Student: The target is bacterial large ribosomal subunit protein uL29.

Target sequence: MAKKAQDYRQLDDARLDHEINEAYRALFTLRFQHASRQLENYRALREARRTIARLRTIKRERQLAALAEQEKAHG

Starting binder: SEEEEDEKLKKKLEDPEKFKKFGKKLIKEVEKYGEERGNKEFADAIKENIEELLELLEEGNLDISGYASWLVMVAKRLKEAINQ

Predicted complex (target, then binder):
Amino acid sequence: MAKKAQDYRQLDDARLDHEINEAYRALFTLRFQHASRQLENYRALREARRTIARLRTIKRERQLAALAEQEKAHG
Amino acid sequence: SEEEEDEKLKKKLEDPEKFKKFGKKLIKEVEKYGEERGNKEFADAIKENIEELLELLEEGNLDISGYASWLVMVAKRLKEAINQ
Repeated sequence: MAKKAQDYRQLDDARLDHEINEAYRALFTLRFQHASRQLENYRALREARRTIARLRTIKRERQLAALAEQEKAHG
Repeated sequence: SEEEEDEKLKKKLEDPEKFKKFGKKLIKEVEKYGEERGNKEFADAIKENIEELLELLEEGNLDISGYASWLVMVAKRLKEAINQ
């Protein structure tokens, strides 16, 4: 949220999908580090979760907008 | 070979229903591993990862082809951990 929330809305669809995939990979790594007691920066885990949530919301908004355009004849 | 088996599994998991069924089965195996080996925190981390993938799948937001490889990797790592 604090550093990049507004930037994520600037991503095109291909970049958005890439960032979602990378965010989950980062989250998975951080969770394993936390569970293995190797994680020193616990804020990183919370930030990774927030990043995923923001990216998923943006992707869902775009999917809904695309469906709305399909349902219009030429509106 | 092991690489051939992994590719066959990856292709199988590109079917949403098979992805979901495999993910749920893997969650149960991870829970059992965590209880038997006293490694519940690690098992819970794997379980949470899979549960989030399944949520994305049900919402229609998951790039299933991209994440099938992740699920195969998790299954492979679990099998390696069990054999140690």

Tutor: All structures and binding outcomes here are computed, not measured.

Student: What does E59L do? Binder E59 forms a salt bridge with target R56.

Tutor: It is predicted to be harmless. Leucine only grazes R56, while binder N61 and D63 gain backbone hydrogen bonds to target N21. The bridge seems dispensable, but the start remains our reference, the best design so far.

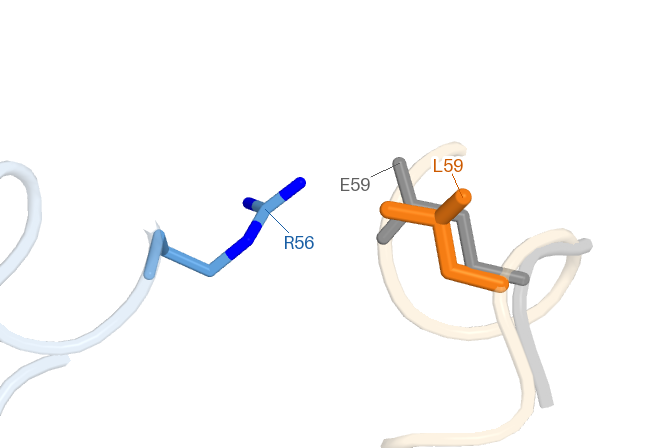
E59L near target R56, with the old binder overlaid on the new pose, the old side chain gray, the new one orange and target residues blue. Only one of the repeated predictions is pictured each time, with dashes for its possible hydrogen bonds; the discussion ignores those that don't recur across predictions.

Student: And Y67H? The tyrosine lies against target N21 and Y24 and hydrogen-bonds to the backbone of I20.

Tutor: Predicted affinity is about the same. Histidine hydrogen-bonds to target N21 and rests on R25, perhaps an even trade.

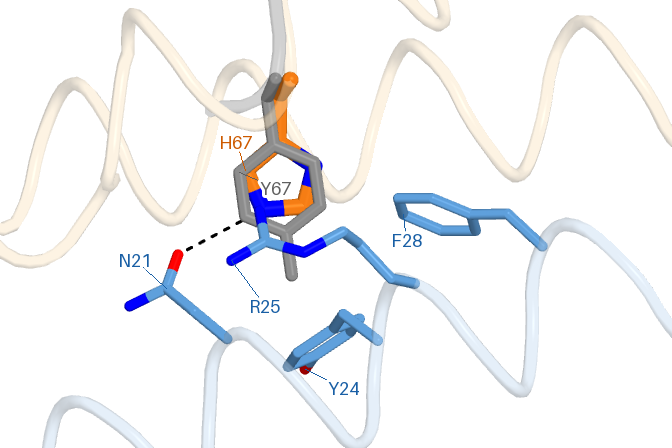
Y67H with target N21, Y24, R25 and F28, the old binder overlaid on the new pose.

Student: Binder N49 touches target F28 and hydrogen-bonds to R31. What about N49F?

Tutor: The calculation disfavors it. No reliable pose emerges, so I can only infer that the ring is too bulky or the hydrogen bond is missed.

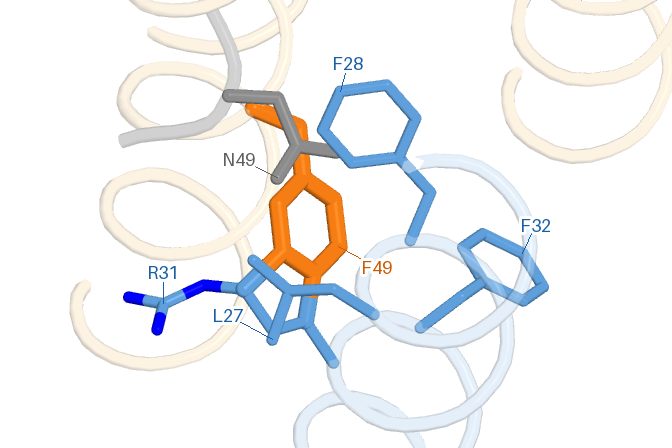
N49F with target L27, F28, R31 and F32.

Student: How does L56Y fare, where leucine contacts target Y24 and R56?

Tutor: It is expected to bind about as well. Tyrosine keeps both contacts and adds target I20, so there seems to be room for a ring but little reward.

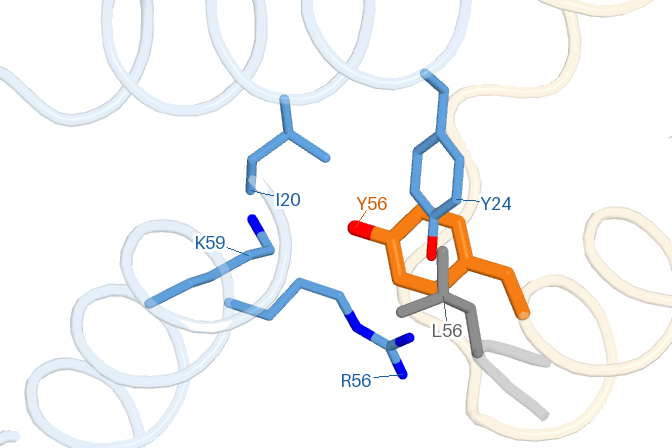
L56Y with target I20, Y24, R56 and K59.

Student: Binder R77 only brushes target F32. What happens with R77Q?

Tutor: Predicted affinity is higher, and this mutant becomes the reference. Glutamine also hardly reaches F32. Elsewhere, binder E52 meets target F28, and binder N61 and D63 gain backbone hydrogen bonds to target N21. Those contacts also appear with E59L, so they don't explain the gain. Removing a positive charge near an arginine-rich target may help.

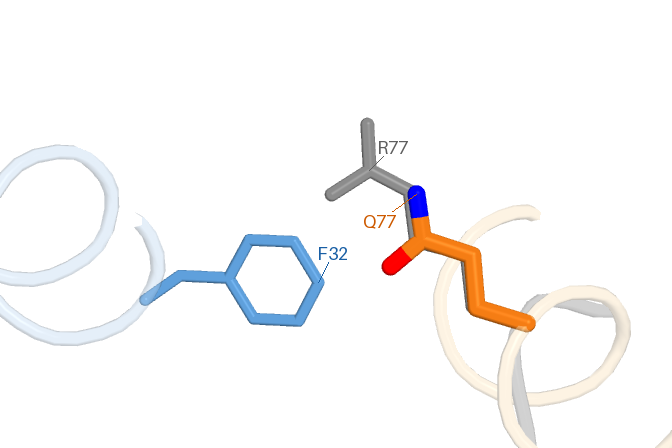
R77Q beside target F32, the old binder overlaid on the new pose.

Student: What about G66Y? That glycine scarcely contacts target R25.

Tutor: It is expected to be a weaker binder. The new tyrosine leans on R25, while binder Y67 loses the contact it has with that arginine in the reference. The added bulk may displace its neighbor.

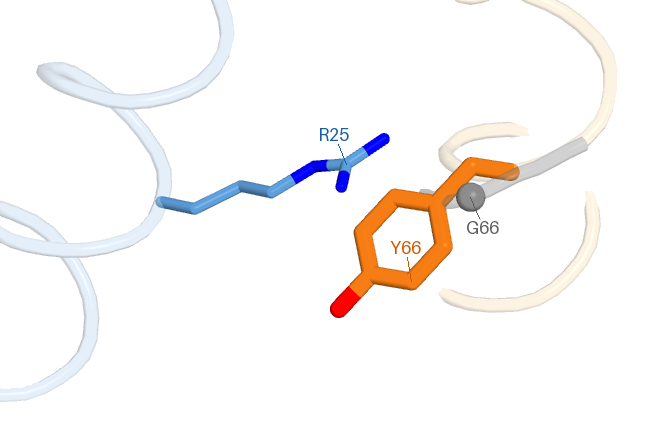
G66Y beside target R25.

Student: Binder A45 sits against target R31. How does A45I do?

Tutor: By the model, it is far less likely to bind, and it has no dependable pose. The helices probably approach too closely here for a larger, branched side chain.

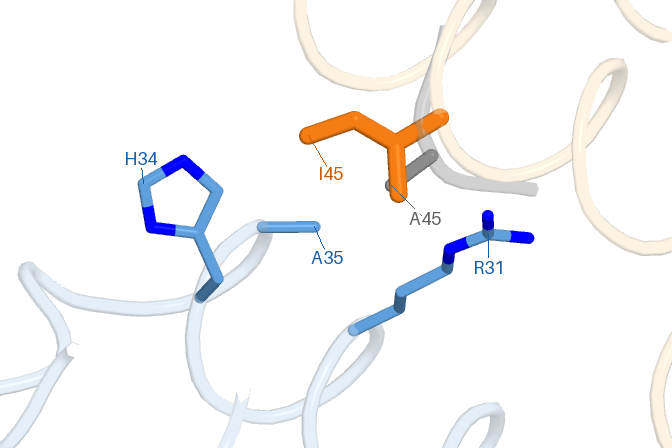
A45I with target R31, H34 and A35.

Student: And N49F on this reference? The asparagine now hydrogen-bonds to the backbone of target F28, besides its earlier contacts.

Tutor: It is strongly disfavored by the calculation, again without a trustworthy pose. A small amide can make two hydrogen bonds here that phenylalanine cannot, which may be the reason.

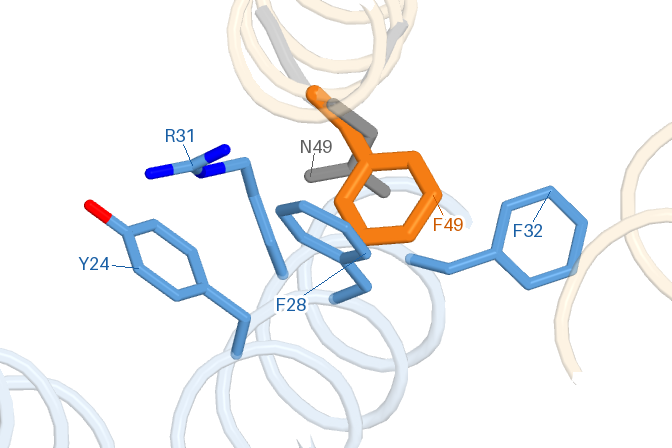
N49F overlaid on the earlier design's pose, with target Y24, F28, R31 and F32.

Student: Binder I46 rests on target F32. What does I46Y do?

Tutor: Predicted affinity is lower. Tyrosine still meets F32, so the contacts offer no clear explanation.

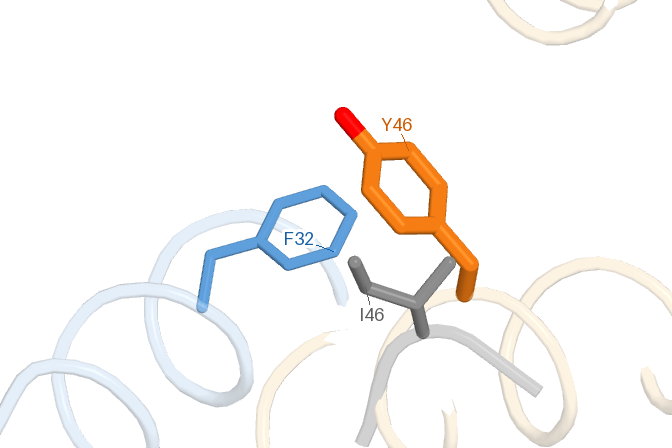
I46Y beside target F32.

Student: Binder F42 also lies against target F32. What about F42I?

Tutor: The calculation favors it, and it joins R77Q in the reference. Isoleucine contacts target A35 and S36. Binder W70 gains contacts with target N21 and Y24, and binder M73 with target F28, although three hydrogen bonds to target N21 disappear. The smaller side chain may let the helices settle together better.

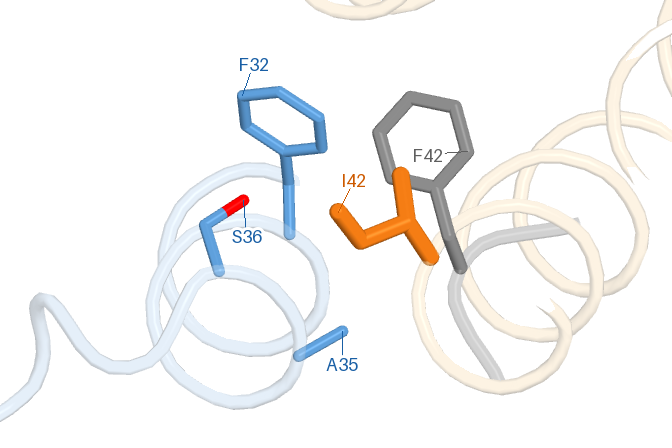
F42I with target F32, A35 and S36.

Student: And E3D, in the binder's first helix? The glutamate has no lasting target contact.

Tutor: The mutation is predicted to be neutral. Aspartate makes no lasting contact either, and the few shifts elsewhere seem to matter little.

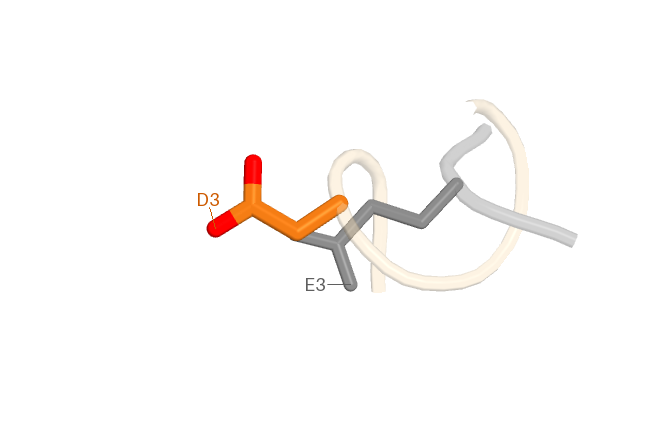
E3D, with no target residue close enough to draw.

Student: Binder W70 now touches target N21, Y24 and F28. How does W70L fare?

Tutor: Predicted affinity is much higher, so the reference takes on this mutation too. Leucine fits against target N21, R25 and F28. The backbone of binder G66 gains a hydrogen bond to target N21, and binder S69 gains one to target R25. Removing the large ring plausibly lets the binder's fourth helix draw closer.

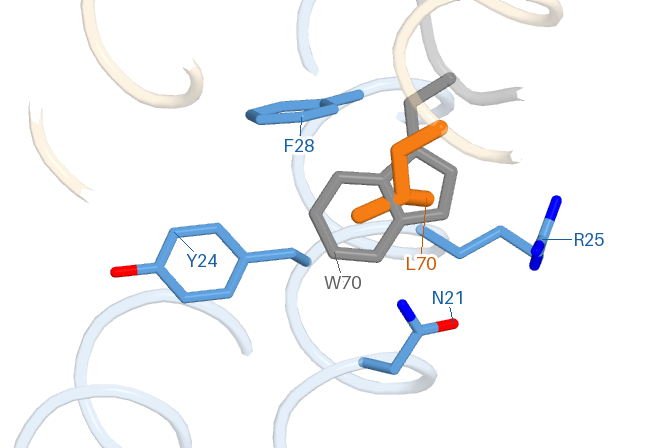
W70L with target N21, Y24, R25 and F28.

Student: Binder E41 forms a salt bridge with target R37. What does E41D change?

Tutor: Very little in predicted affinity. The shorter aspartate loses the bridge and just skims target A35, suggesting that this charge pair contributes little.

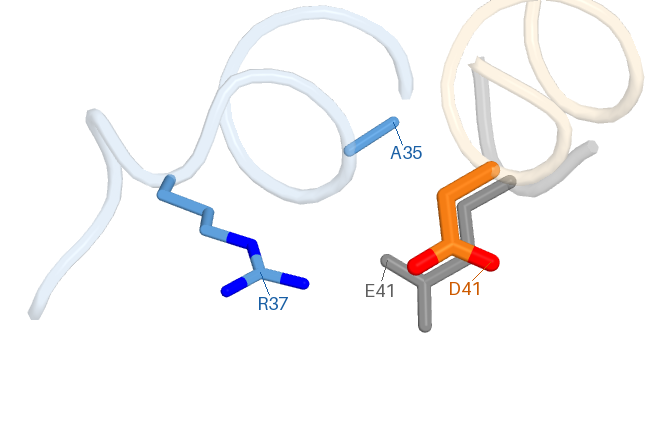
E41D with target A35 and R37.

Student: What about I42W? The isoleucine currently contacts target F32, A35 and S36.

Tutor: That mutant is expected to be a far weaker binder. Tryptophan keeps only F32. Binder Q77 loses a hydrogen bond it has by now made to the backbone of target F28, and binder E80 comes off target F32. A large ring may wedge the helices apart, consistent with isoleucine outdoing phenylalanine here.

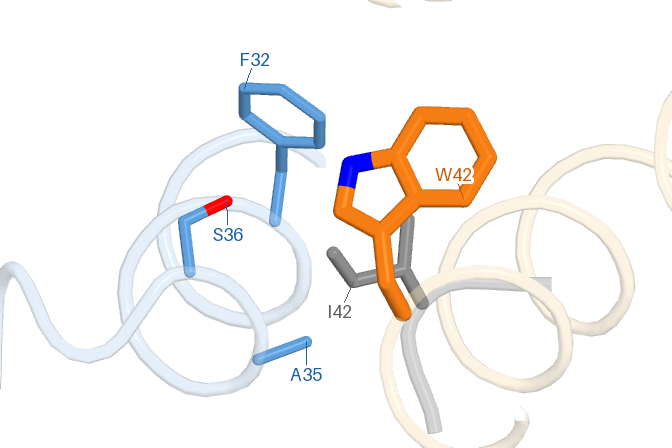
I42W with target F32, A35 and S36.

Student: And L70D, replacing the leucine against target N21, R25 and F28?

Tutor: It is predicted to be very harmful. Aspartate forms a salt bridge with R25 and still touches F28, but binder G66 loses its hydrogen bond to target N21. The bridge probably cannot repay the cost of putting a charge in place of a nonpolar contact.

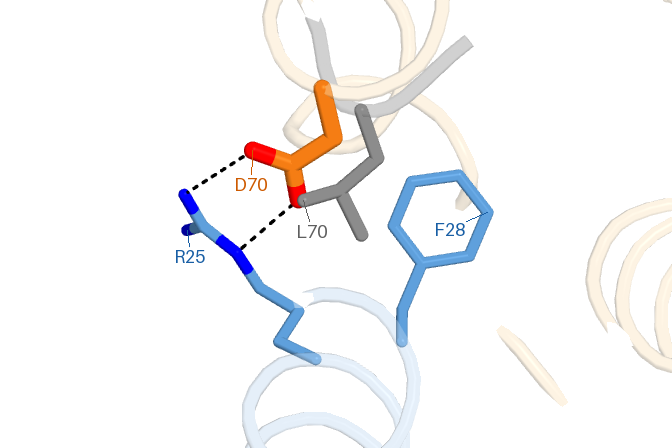
L70D with target R25 and F28, the old binder overlaid on the new pose.

Student: Binder Y67 now only grazes target N21. How does Y67W do?

Tutor: The calculation has no real preference. Tryptophan also hardly reaches N21, so this position appears peripheral in the current pose.

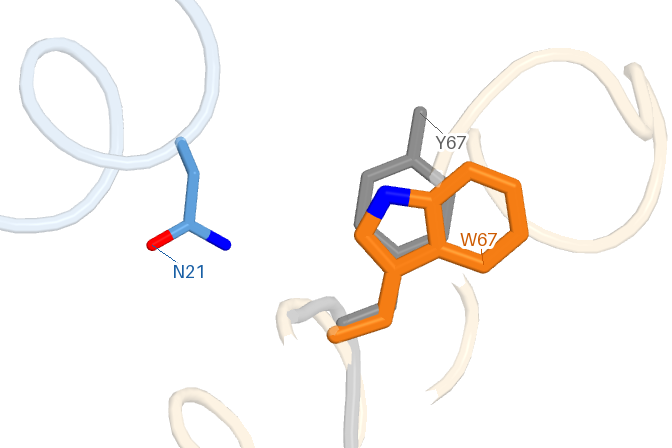
Y67W beside target N21.

Student: Binder I46 still rests on target F32. What happens with I46F?

Tutor: By the model, it is less likely to bind. Phenylalanine keeps that contact, but binder S69 and Q77 lose their hydrogen bonds to the target, and binder E80 leaves target F32. Since tyrosine is also disfavored, ring shape or bulk is a likelier problem than its hydroxyl.

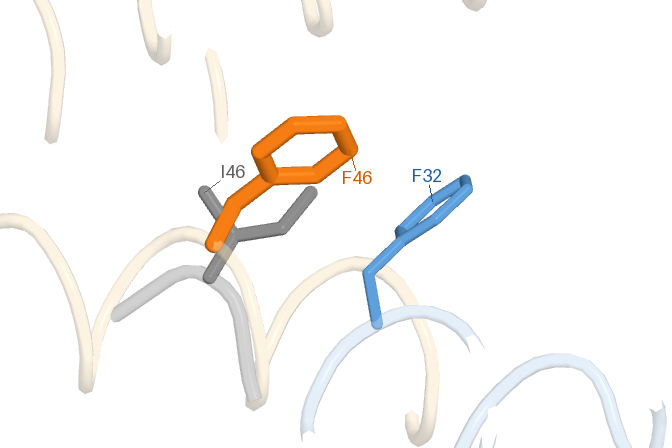
I46F beside target F32.

Student: Which design comes out best overall?

Tutor: The one carrying F42I+W70L+R77Q. It is expected to be a far stronger binder than the start, and its interface is predicted with confidence.

Its sequence is: SEEEEDEKLKKKLEDPEKFKKFGKKLIKEVEKYGEERGNKEIADAIKENIEELLELLEEGNLDISGYASLLVMVAKQLKEAINQ

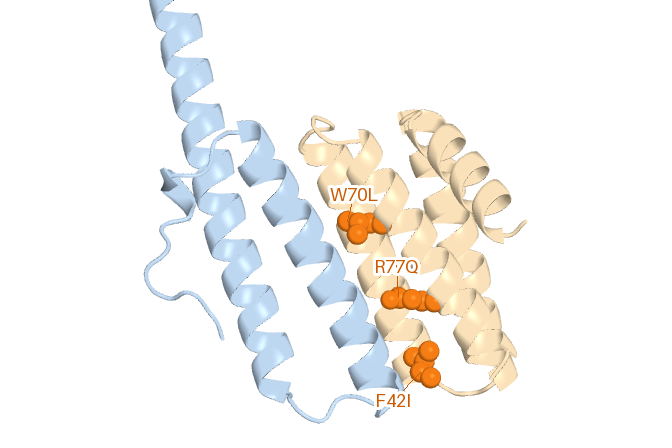
The final complex, with the target pale blue, the binder pale orange and the side chains of F42I+W70L+R77Q as orange spheres.

Student: So what does this target want from a binder?

Tutor: The predictions favor two binder helices fitted closely around target F28 and F32. Medium-sized aliphatic side chains suit binder positions 42, 46 and 70, supported by L53 and M73 against target F28. Binder A45 and G66 are best left small, and N49 able to hydrogen-bond to target F28 and R31. Glutamine is preferred to arginine at binder position 77. Binder E48 and E52 pair with target R31, though no mutant tests them, while binder positions 41, 56, 59 and 67 tolerate the changes tried.

The predictions argue against aromatic rings at binder positions 42, 46, 49 and 66, extra bulk at 45, and tryptophan or aspartate at 70, even when the aspartate adds a salt bridge.